# An antibody Fv against a Bartonella bovis phage-related protein

The starting design was an antibody Fv set against helices and loops of a phage-related protein from Bartonella bovis, of which the sequence here may be a single domain. All structures and binding outcomes below came from computation, and none was measured.

Target: MSNVIPWIRFYLDDWASGTGGMTPEQRGIYIMLLICMYDKKSPVKEDFKTLARVCNCTEKKLATVVDYLIKNDKLVQTNEGLWNLRVEEELKEAAFIQEQEENYGN

Starting design: VH: EVQLQQSGAELVRPGASVKLSCTASGFNFLRVFMHWVKQRPEQGLEWIGRIVPKVGFIRYAPKFQDKATITADTSSNTAYLQLSSLTSEDTAVYYCTREDVFDDGILDYWGQGTTLTVSS VL: DIQMTQTTSSLSASLGDRVTISCRASQDIYNQLNWYQQKPDGTVKLLIYYTSNLQSGVPSRFSGSGSGTDYSLTISNLEQEDIATYFCQQYVDRPLTFGGGTKLEIK

Computed backbone of the complex, before any changes:
Amino acid sequence: MSNVIPWIRFYLDDWASGTGGMTPEQRGIYIMLLICMYDKKSPVKEDFKTLARVCNCTEKKLATVVDYLIKNDKLVQTNEGLWNLRVEEELKEAAFIQEQEENYGN
Amino acid sequence: EVQLQQSGAELVRPGASVKLSCTASGFNFLRVFMHWVKQRPEQGLEWIGRIVPKVGFIRYAPKFQDKATITADTSSNTAYLQLSSLTSEDTAVYYCTREDVFDDGILDYWGQGTTLTVSS
Amino acid sequence: DIQMTQTTSSLSASLGDRVTISCRASQDIYNQLNWYQQKPDGTVKLLIYYTSNLQSGVPSRFSGSGSGTDYSLTISNLEQEDIATYFCQQYVDRPLTFGGGTKLEIK
């Protein structure tokens, strides 16, 4: 049975270097949006009313931070919503690892 | 190995347009951002913009917004830079370079450069 | 835009010397700075990313340091193959911007 993985790999140096110029609010919104993408396993629709509630901020603040994240290549826009190519690669690797464990037991 | 192979030198007249190419091999083209950089001796290196080949989203430096058009063809792993309304200011070497999804802001492999000469 | 300044445009040194190339940003860039080497034939390579991390395949005689607005690249035991122009580049904000370059020549 394939399951949602309740945790993900977190690369400490990559996070520090990639977010070093962000305010705490920008980092907090960024990580919450990434969590939404991991949970859904697909792009997150640009429904700022809902996302602002998830990120515990105003819609205006969310829109401003999302614009910053897109400008600085932390997020990409797609026809299905906001996405992150690193999230995509991590989800592929998590699915592969889970398949290997199910096929070989442990 | 990672390679970015750029098209050959161009000699063009003012007012024309030109389309430069950069063909990628040795890596997943859908897992990177492709960047273009202009180099003139007096002006150094200038970032033109980048494309996300997987989704086609493009960002330009403001200076190049009305000069450059960046595209990509994912079936041939090729990024393109089109320059319009050419002037002598466009005479430069143009590089393509990549940013892997795990190397935020880091341009780790560069093409060999394409020399563009705009001469009347 | 964030301006990157390399005040030394040309530098001459002897083989075996230790050379330091400086780069200054117009605002704090939080160590989000890379160094590139451009050989005379136009070939460009990444040397150092995030201020001090050595790219795979780059000789250990290259090192980087700095913080805030002030950064440097150091080359110890200078070799003939180090004849090149060296560029710093910030990536904290877009557009990405580069220093003007420091051309290193060997006497």
């Amino acid at each position: 049975m394939s399951n949602v993985i309740p945790w993900i790999r977190f690369y400490l140096d990559d996070w520090a270097s990639g977010t070093g110029g962000m305010t705490p609010e920008q980092r907090g919104i960024y990580i919450m949006l990434l969590i939404c993408m991991y949970d859904k396993k697909s792009p997150v629709k640009e429904d700022f009313k809902t996302l602002a509630r998830v990120c515990n901020c105003t819609e205006k603040k969310l829109a401003t931070v999302v614009d910053y994240l897109i400008k600085n290549d932390k997020l990409v826009q797609t026809n299905e919503g906001l996405w992150n190519l690193r999230v995509e690669e991590e989800l592929k690797e998590a699915a592969f690892i889970q398949e290997q464990e199910e096929n070989y037991g442990n | 190995e990672v390679q970015l192979q750029q098209s050959g030198a161009e000699l063009v007249r003012p007012g024309a347009s030109v389309k430069l190419s950069c063909t990628a091999s040795g890596f997943n083209f859908l897992r990177v951002f492709m960047h273009w950089v202009k180099q003139r001796p007096e002006q150094g290196l200038e970032w033109i913009g980048r494309i996300v080949p997987k989704v086609g989203f493009i960002r330009y430096a403001p200076k190049f917004q009305d000069k450059a058009t960046i595209t990509a063809d994912t079936s041939s792993n090729t990024a393109y830079l089109q320059l319009s309304s050419l002037t002598s200011e466009d005479t430069a070497v143009y590089y393509c370079t990549r940013e892997d999804v795990f190397d935020d802001g880091i341009l780790d492999y560069w093409g060999q450069g394409t020399t563009l000469t705009v001469s009347s | 835009d964030i301006q990157m300044t390399q005040t030394t445009s040309s530098l001459s040194a002897s083989l075996g010397d230790r050379v330091t190339i400086s780069c200054r940003a117009s605002q704090d860039i939080y160590n989000q700075l890379n160094w590139y080497q451009q050989k005379p034939d136009g070939t460009v390579k990444l040397l150092i990313y995030y201020t001090s991390n050595l790219q795979s395949g780059v000789p250990s005689r290259f090192s980087g340091s700095g913080s805030g607005t002030d950064y440097s690249l150091t080359i110890s035991n200078l070799e003939q193959e180090d004849i090149a122009t060296y560029f710093c580049q910030q990536y904290v904000d877009r557009p990405l911007t580069f220093g003007g370059g420091t051309k290193l020549e060997i006497k």

Numbering runs sequentially along each chain and follows no antibody scheme. Residues given without a heavy-chain or light-chain label belong to the target.

The heavy chain covered the target from Lys71 to Glu89. Heavy-chain Phe33, Val52 and Val101 lay over a nonpolar patch formed by Val76 and Leu85, while heavy-chain Arg31 and Phe102 rested against Glu89. Salt bridges joined heavy-chain Arg50 to Asp73, heavy-chain Lys54 to Glu88 and heavy-chain Asp104 to Lys74. Heavy-chain Glu99 sat near the like-charged Asp73.

Light-chain Asp93 and Arg94 paired with Lys71 and Asp73, respectively, and light-chain Tyr30, Gln32 and Tyr50 met the stretch from Ser17 to Gly21. Each trial was built on the best design so far, called the template, and compared with it.

## CDR-H2 and the rim of the site

In trial 1, heavy-chain Val55Ala was likely a setback. The valine had only grazed Gln77 and Thr78, yet with alanine the Fv could not be placed reliably on the target. Such light contact explained little, though the branched side chain may have helped shape CDR-H2 or shield the edge of the interface. The template kept its valine.

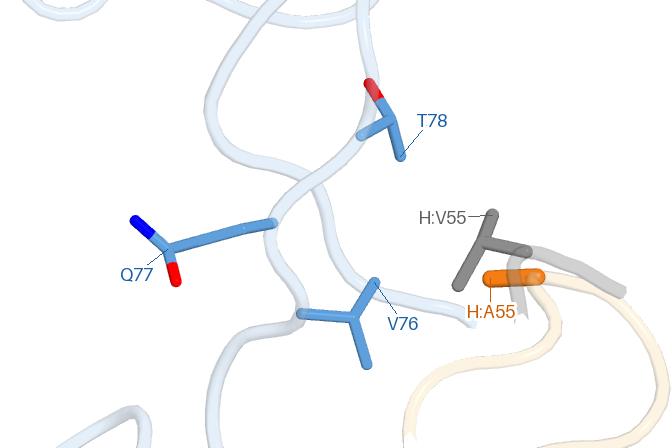
Heavy-chain Val55Ala beside Val76, Gln77 and Thr78, with the old side chain gray, the new one orange and target residues blue, as in all the close-ups. In every panel, a dashed line is a polar contact in that particular model; the discussion ignores those that don't recur across predictions.

For trial 2, heavy-chain Arg59Asp/light-chain Tyr50Leu, the predicted binding outlook was negative. Heavy-chain Arg59 had lain against Lys71 and light-chain Tyr50 against Ser17, and the variant's position was uncertain. Aspartate might seem a good partner for a lysine, but it is much shorter than arginine and would add negative charge near Asp73. Leucine, for its part, lacks tyrosine's flat ring and hydroxyl. Either change could have been responsible, and both were dropped.

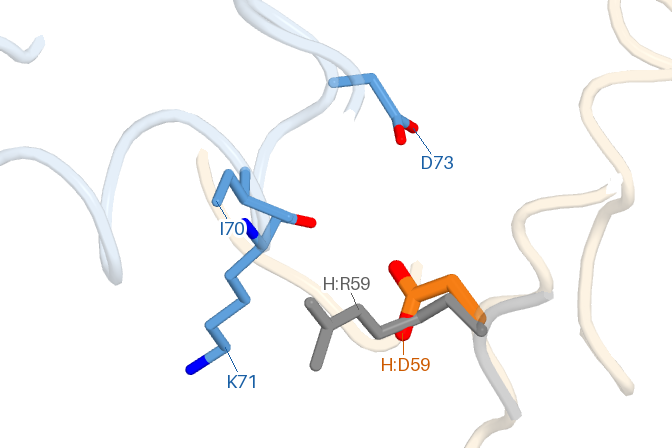
Heavy-chain Arg59Asp near Ile70, Lys71 and Asp73, with the variant laid onto the earlier design's pose.

Trial 3 evaluated heavy-chain Val55Asp, and the result was a looser predicted binder than the template. The valine's slight contact with Gln77 and Thr78 again gave way to an unsettled binding mode. Since both a smaller residue and a charged one had fared worse, the position probably favored some nonpolar bulk. Valine stayed.

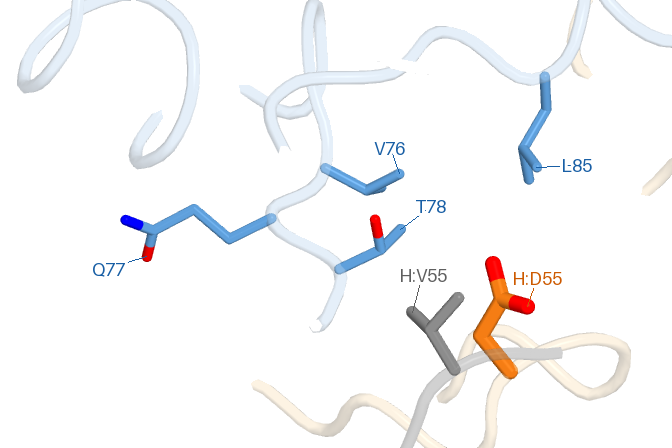
Heavy-chain Val55Asp with Val76, Gln77, Thr78 and Leu85.

In trial 4, heavy-chain Arg31Lys/light-chain Tyr50His seemed to hurt predicted binding. The original residues had leaned on Glu89 and Ser17, respectively, and no dependable complex emerged for their replacements. Lysine keeps the charge but loses arginine's broad guanidinium group, while histidine offers a smaller, more polar ring than tyrosine. The effects could not be separated, and neither mutation was kept.

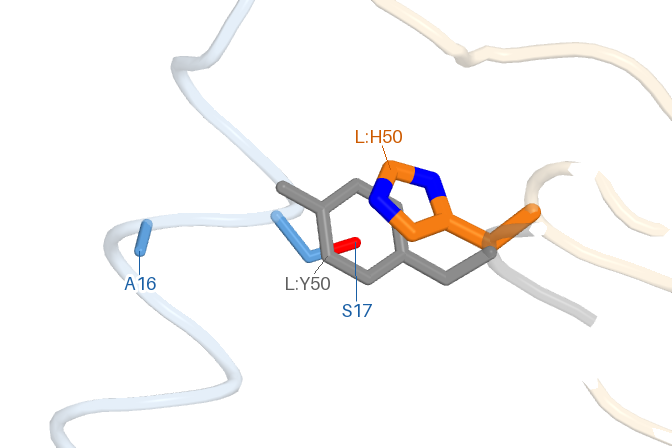
Light-chain Tyr50His beside Ala16 and Ser17.

## CDR-H3 and the contacts around Lys71

In the heavy-chain Phe102Tyr variant of trial 5, predicted recognition of the target was better. Phenylalanine had rested on Arg86 and Glu89. Tyrosine kept those contacts, reached Tyr11 and Glu90, and formed a hydrogen bond to Glu90 as well as a backbone hydrogen bond with Arg86. Elsewhere, light-chain Tyr50 gained a hydrogen bond to the Ala16 backbone.

This site appeared to suit a ring with a polar tip, which could lie along the long side chains of the helix and donate a hydrogen bond to a carboxylate. The variant became the template.

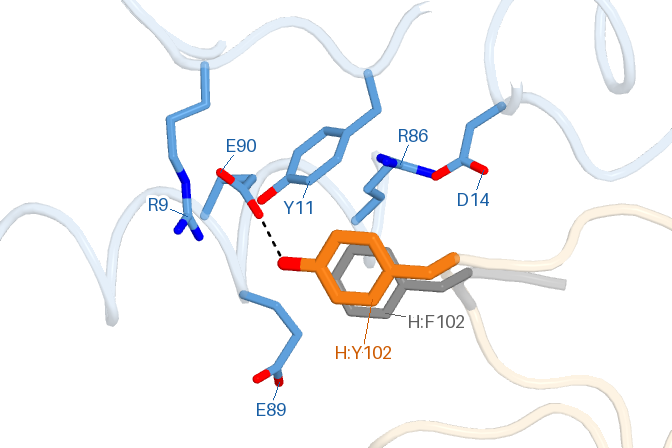
Heavy-chain Phe102Tyr among Arg9, Tyr11, Asp14, Arg86, Glu89 and Glu90.

In trial 6, heavy-chain Arg59Trp/light-chain Asp93Trp was likely a major setback. Both original residues had engaged Lys71, the arginine through side-chain contact and a hydrogen bond to its backbone, and the aspartate through a salt bridge. The variant had no well-defined placement. Two large, rigid rings may have crowded this polar corner, although neither could be blamed individually. The pair was discarded.

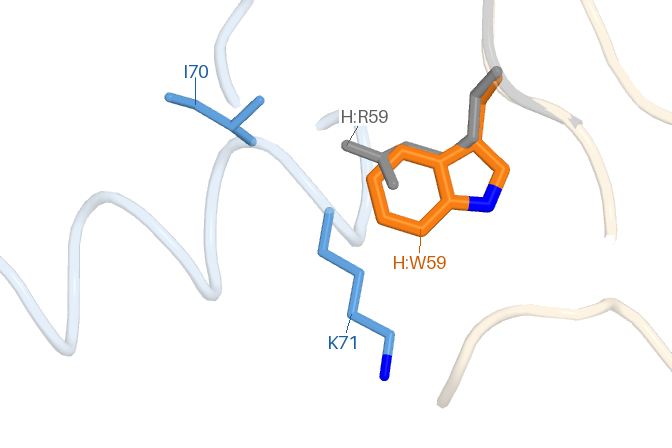
Heavy-chain Arg59Trp near Ile70 and Lys71, with the variant superimposed on the earlier design's pose.

For trial 7, light-chain Asp93Leu, the predicted binding outlook was neutral. The salt bridge to Lys71 disappeared and the leucine merely brushed Tyr68 and Asn72, while heavy-chain Arg59 gained a hydrogen bond to the Ile70 backbone. The bridge therefore looked dispensable, perhaps because an exposed ion pair adds little in water, or because the new bond compensated. The template retained aspartate.

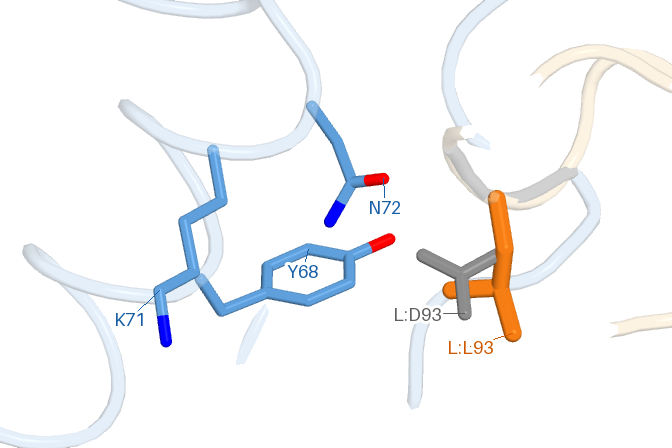
Light-chain Asp93Leu beside Tyr68, Lys71 and Asn72.

Trial 8 tested heavy-chain Tyr102Trp, which gave a looser predicted binder than the template. Tyrosine had fitted among Tyr11, Arg86, Glu89 and Glu90, whereas the tryptophan variant could not be positioned with confidence. An indole is wider and carries its hydrogen-bond donor in a different place, so it may have matched neither the space nor the route to Glu90. Tyrosine remained.

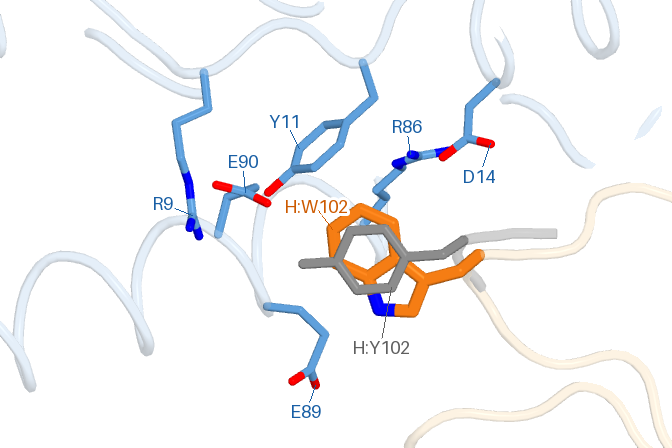
Heavy-chain Tyr102Trp among Arg9, Tyr11, Asp14, Arg86, Glu89 and Glu90.

## The light chain along Ser17 to Gly21

In trial 9, light-chain Tyr91Trp seemed to help predicted binding. The tyrosine had hydrogen-bonded to Ser17, and the tryptophan instead lay against Ser17 and Gly18. Light-chain Gln32 lost its contact with Gly20 and its hydrogen bond to the Gly21 backbone, and light-chain Tyr50 lost its bond to Ala16.

Serine and glycine leave the backbone exposed, and covering that surface with a broad ring plausibly outweighed the lost bonds. The mutation was carried forward.

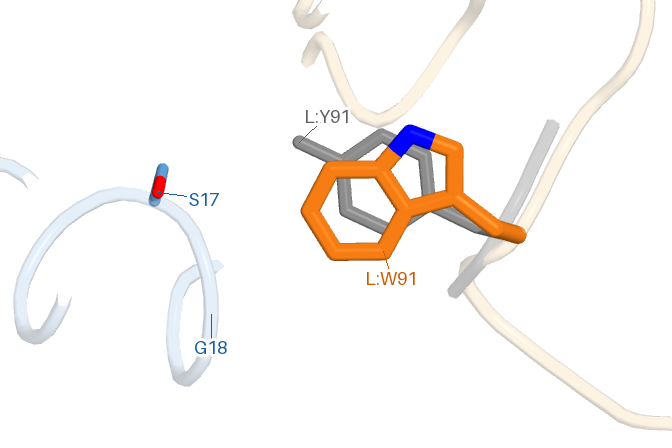
Light-chain Tyr91Trp against Ser17 and Gly18.

In the light-chain Tyr30Phe variant of trial 10, predicted recognition was intact. Both rings lay on Gly20 and Gly21, which suggested that the flat aromatic face made the contact and the hydroxyl added little. With no clear gain, the template kept tyrosine.

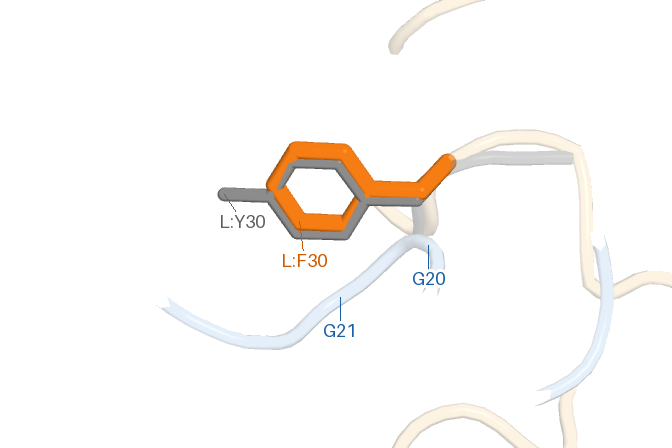
Light-chain Tyr30Phe over Gly20 and Gly21.

## CDR-H3 at the Arg86 to Glu90 helix

In trial 11, the reversion heavy-chain Tyr102Phe was likely a setback. Phenylalanine preserved the contacts with Arg86 and Glu89 and the backbone hydrogen bond, but it no longer reached Tyr11 or Glu90. Because the residues differ only by a hydroxyl, this supported the view that the hydroxyl and its bond to Glu90 accounted for tyrosine's advantage. The reversion was not adopted.

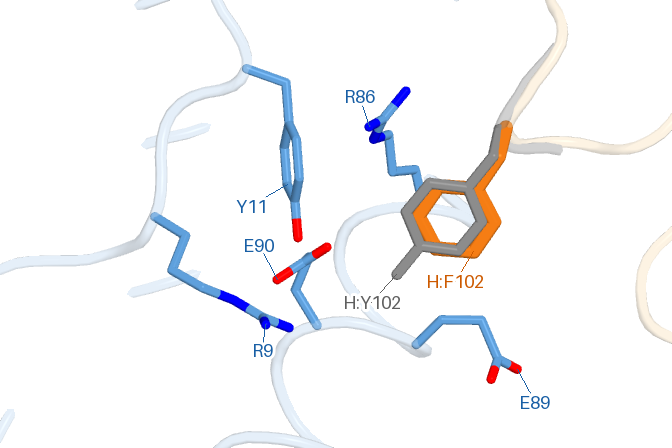
Heavy-chain Tyr102Phe with Arg9, Tyr11, Arg86, Glu89 and Glu90.

For trial 12, heavy-chain Phe33Gln/Tyr102Val, the predicted binding outlook was strongly negative. Heavy-chain Phe33 had lain against Asp73, and heavy-chain Tyr102 had spanned Tyr11 and the helix. Without the two rings, the complex had no trustworthy arrangement. Valine is presumably too short to stand in for tyrosine, and glutamine supplies less nonpolar surface than phenylalanine, but the share of each was unknown. Both rings stayed.

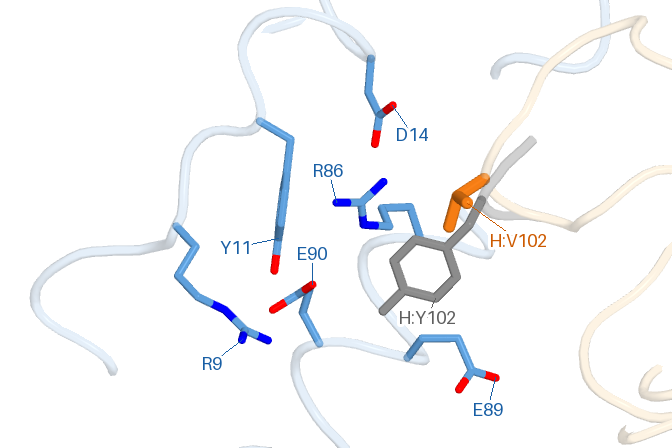
Heavy-chain Tyr102Val among Arg9, Tyr11, Asp14, Arg86, Glu89 and Glu90.

## Around Asp73 and Val76

Trial 13 examined heavy-chain Gly56Asp, and the result was a tighter predicted binder than the template. Neither residue made lasting contact with the target. However, the neighboring heavy-chain Val55 and Phe57 both settled onto Val76, while heavy-chain Arg59 lost its hydrogen bond to the Lys71 backbone.

The benefit was probably indirect. Replacing a flexible glycine may have favored a CDR-H2 conformation that turned these nonpolar side chains toward the target. This variant became the template.

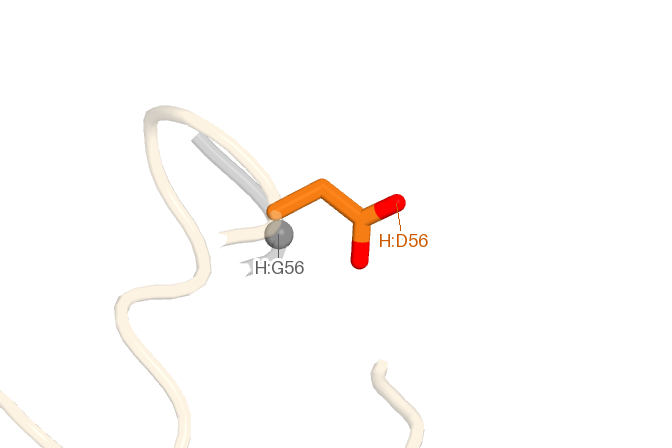
Heavy-chain Gly56Asp, with no target residue close enough to be drawn.

In trial 14, heavy-chain Glu99Met/light-chain Leu96Phe seemed to help predicted binding. The glutamate had placed a negative charge close to Asp73, whereas methionine was neutral and touched it only lightly. Light-chain position 96 had no consistent target contact before or after. Heavy-chain Phe33 gained contact with Val76, heavy-chain Arg50 lost its close packing against Asp73 but kept the salt bridge, and light-chain Trp91 lost contact with Gly18.

Relief of charge repulsion was a plausible explanation, though the phenylalanine might also have improved the fit between the two chains. Neither mutation was tested alone, and they were carried forward together.

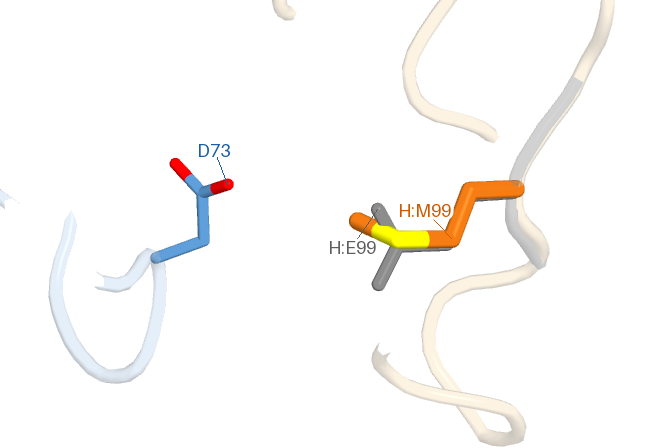
Heavy-chain Glu99Met beside Asp73.

## The flanks at Gly20 and Glu88

When trial 15 applied light-chain Tyr30Phe to the updated template, predicted recognition was again intact. The ring still covered Gly20 and Gly21, and light-chain Arg94 gained a hydrogen bond to the Asn72 backbone with no clear overall benefit. The hydroxyl thus appeared optional in both backgrounds, and tyrosine was left in place.

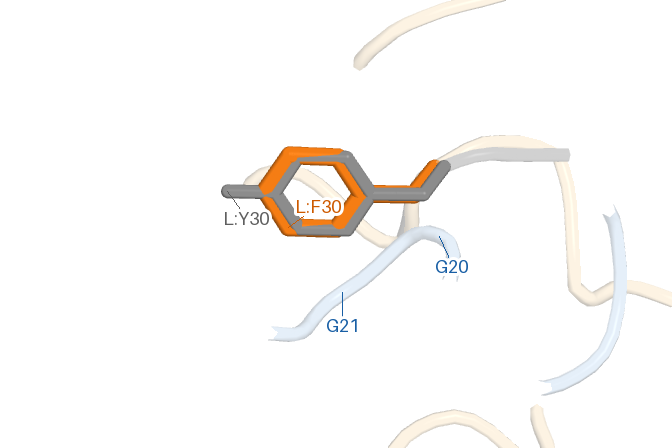
Light-chain Tyr30Phe next to Gly20 and Gly21.

In trial 16, heavy-chain Lys54Leu was likely a setback. Lysine had lain along Leu85 and formed a salt bridge with Glu88, though it also sat near the like-charged Lys92. Leucine only skimmed Leu85 and Glu88. Lysine's reach and charge pairing were apparently worth more than the removal of that repulsion and a new contact between heavy-chain Phe33 and Leu85. The mutation was not kept.

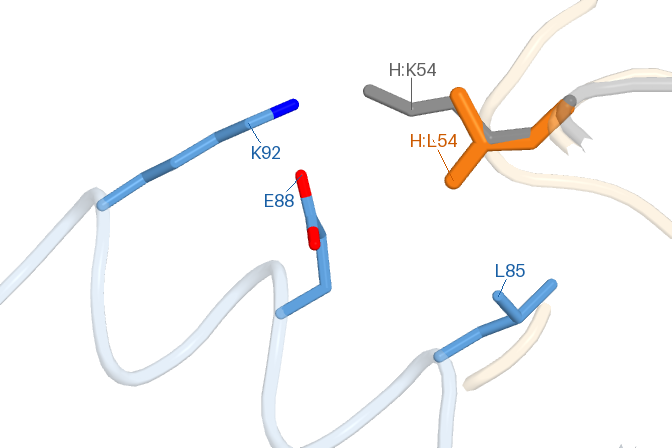
Heavy-chain Lys54Leu with Leu85, Glu88 and Lys92.

## The resulting interface

The best design came from trial 14 and carried heavy-chain Gly56Asp/Glu99Met/Phe102Tyr with light-chain Tyr91Trp/Leu96Phe. Its predicted binding was far better than that of the starting design, although confidence in the modelled interface was only moderate.

Final design: VH: EVQLQQSGAELVRPGASVKLSCTASGFNFLRVFMHWVKQRPEQGLEWIGRIVPKVDFIRYAPKFQDKATITADTSSNTAYLQLSSLTSEDTAVYYCTRMDVYDDGILDYWGQGTTLTVSS VL: DIQMTQTTSSLSASLGDRVTISCRASQDIYNQLNWYQQKPDGTVKLLIYYTSNLQSGVPSRFSGSGSGTDYSLTISNLEQEDIATYFCQQWVDRPFTFGGGTKLEIK

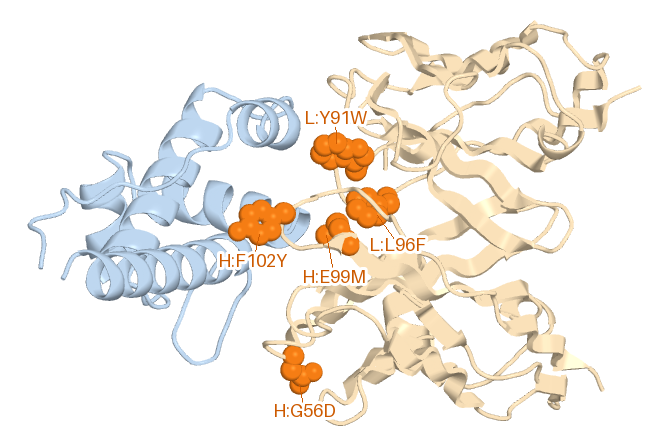
The whole final complex, with the target pale blue, the binder pale orange and the side chains that differ from the start shown as orange spheres.

## What the predictions favored at this target

The clearest preference was for tyrosine at heavy-chain position 102, with its ring against Arg86 and Glu89 and its hydroxyl able to reach Glu90. Beside Ser17 to Gly21, the predictions favored flat aromatic faces: tryptophan at light-chain position 91 and either tyrosine or phenylalanine at light-chain position 30. The surface around Val76 and Leu85 suited nonpolar cover from heavy-chain Phe33, Val52, Val55, Phe57 and Val101, apparently helped by aspartate in place of glycine at heavy-chain position 56.

Charges differed in value. Heavy-chain Lys54 was favored opposite Glu88, whereas light-chain Asp93 could give up its bridge to Lys71 at no clear predicted cost. The bridges from heavy-chain Arg50 and light-chain Arg94 to Asp73, and from heavy-chain Asp104 to Lys74, persisted but were never tested. A neutral heavy-chain Met99 near Asp73 was favored in combination with light-chain Phe96.

The predictions argued against phenylalanine or tryptophan at heavy-chain position 102, alanine or aspartate at heavy-chain position 55, and leucine at heavy-chain position 54. Replacing heavy-chain Arg31, Phe33 or Arg59, or light-chain Tyr50, also called for caution, though each had fared worse only as part of a double mutation.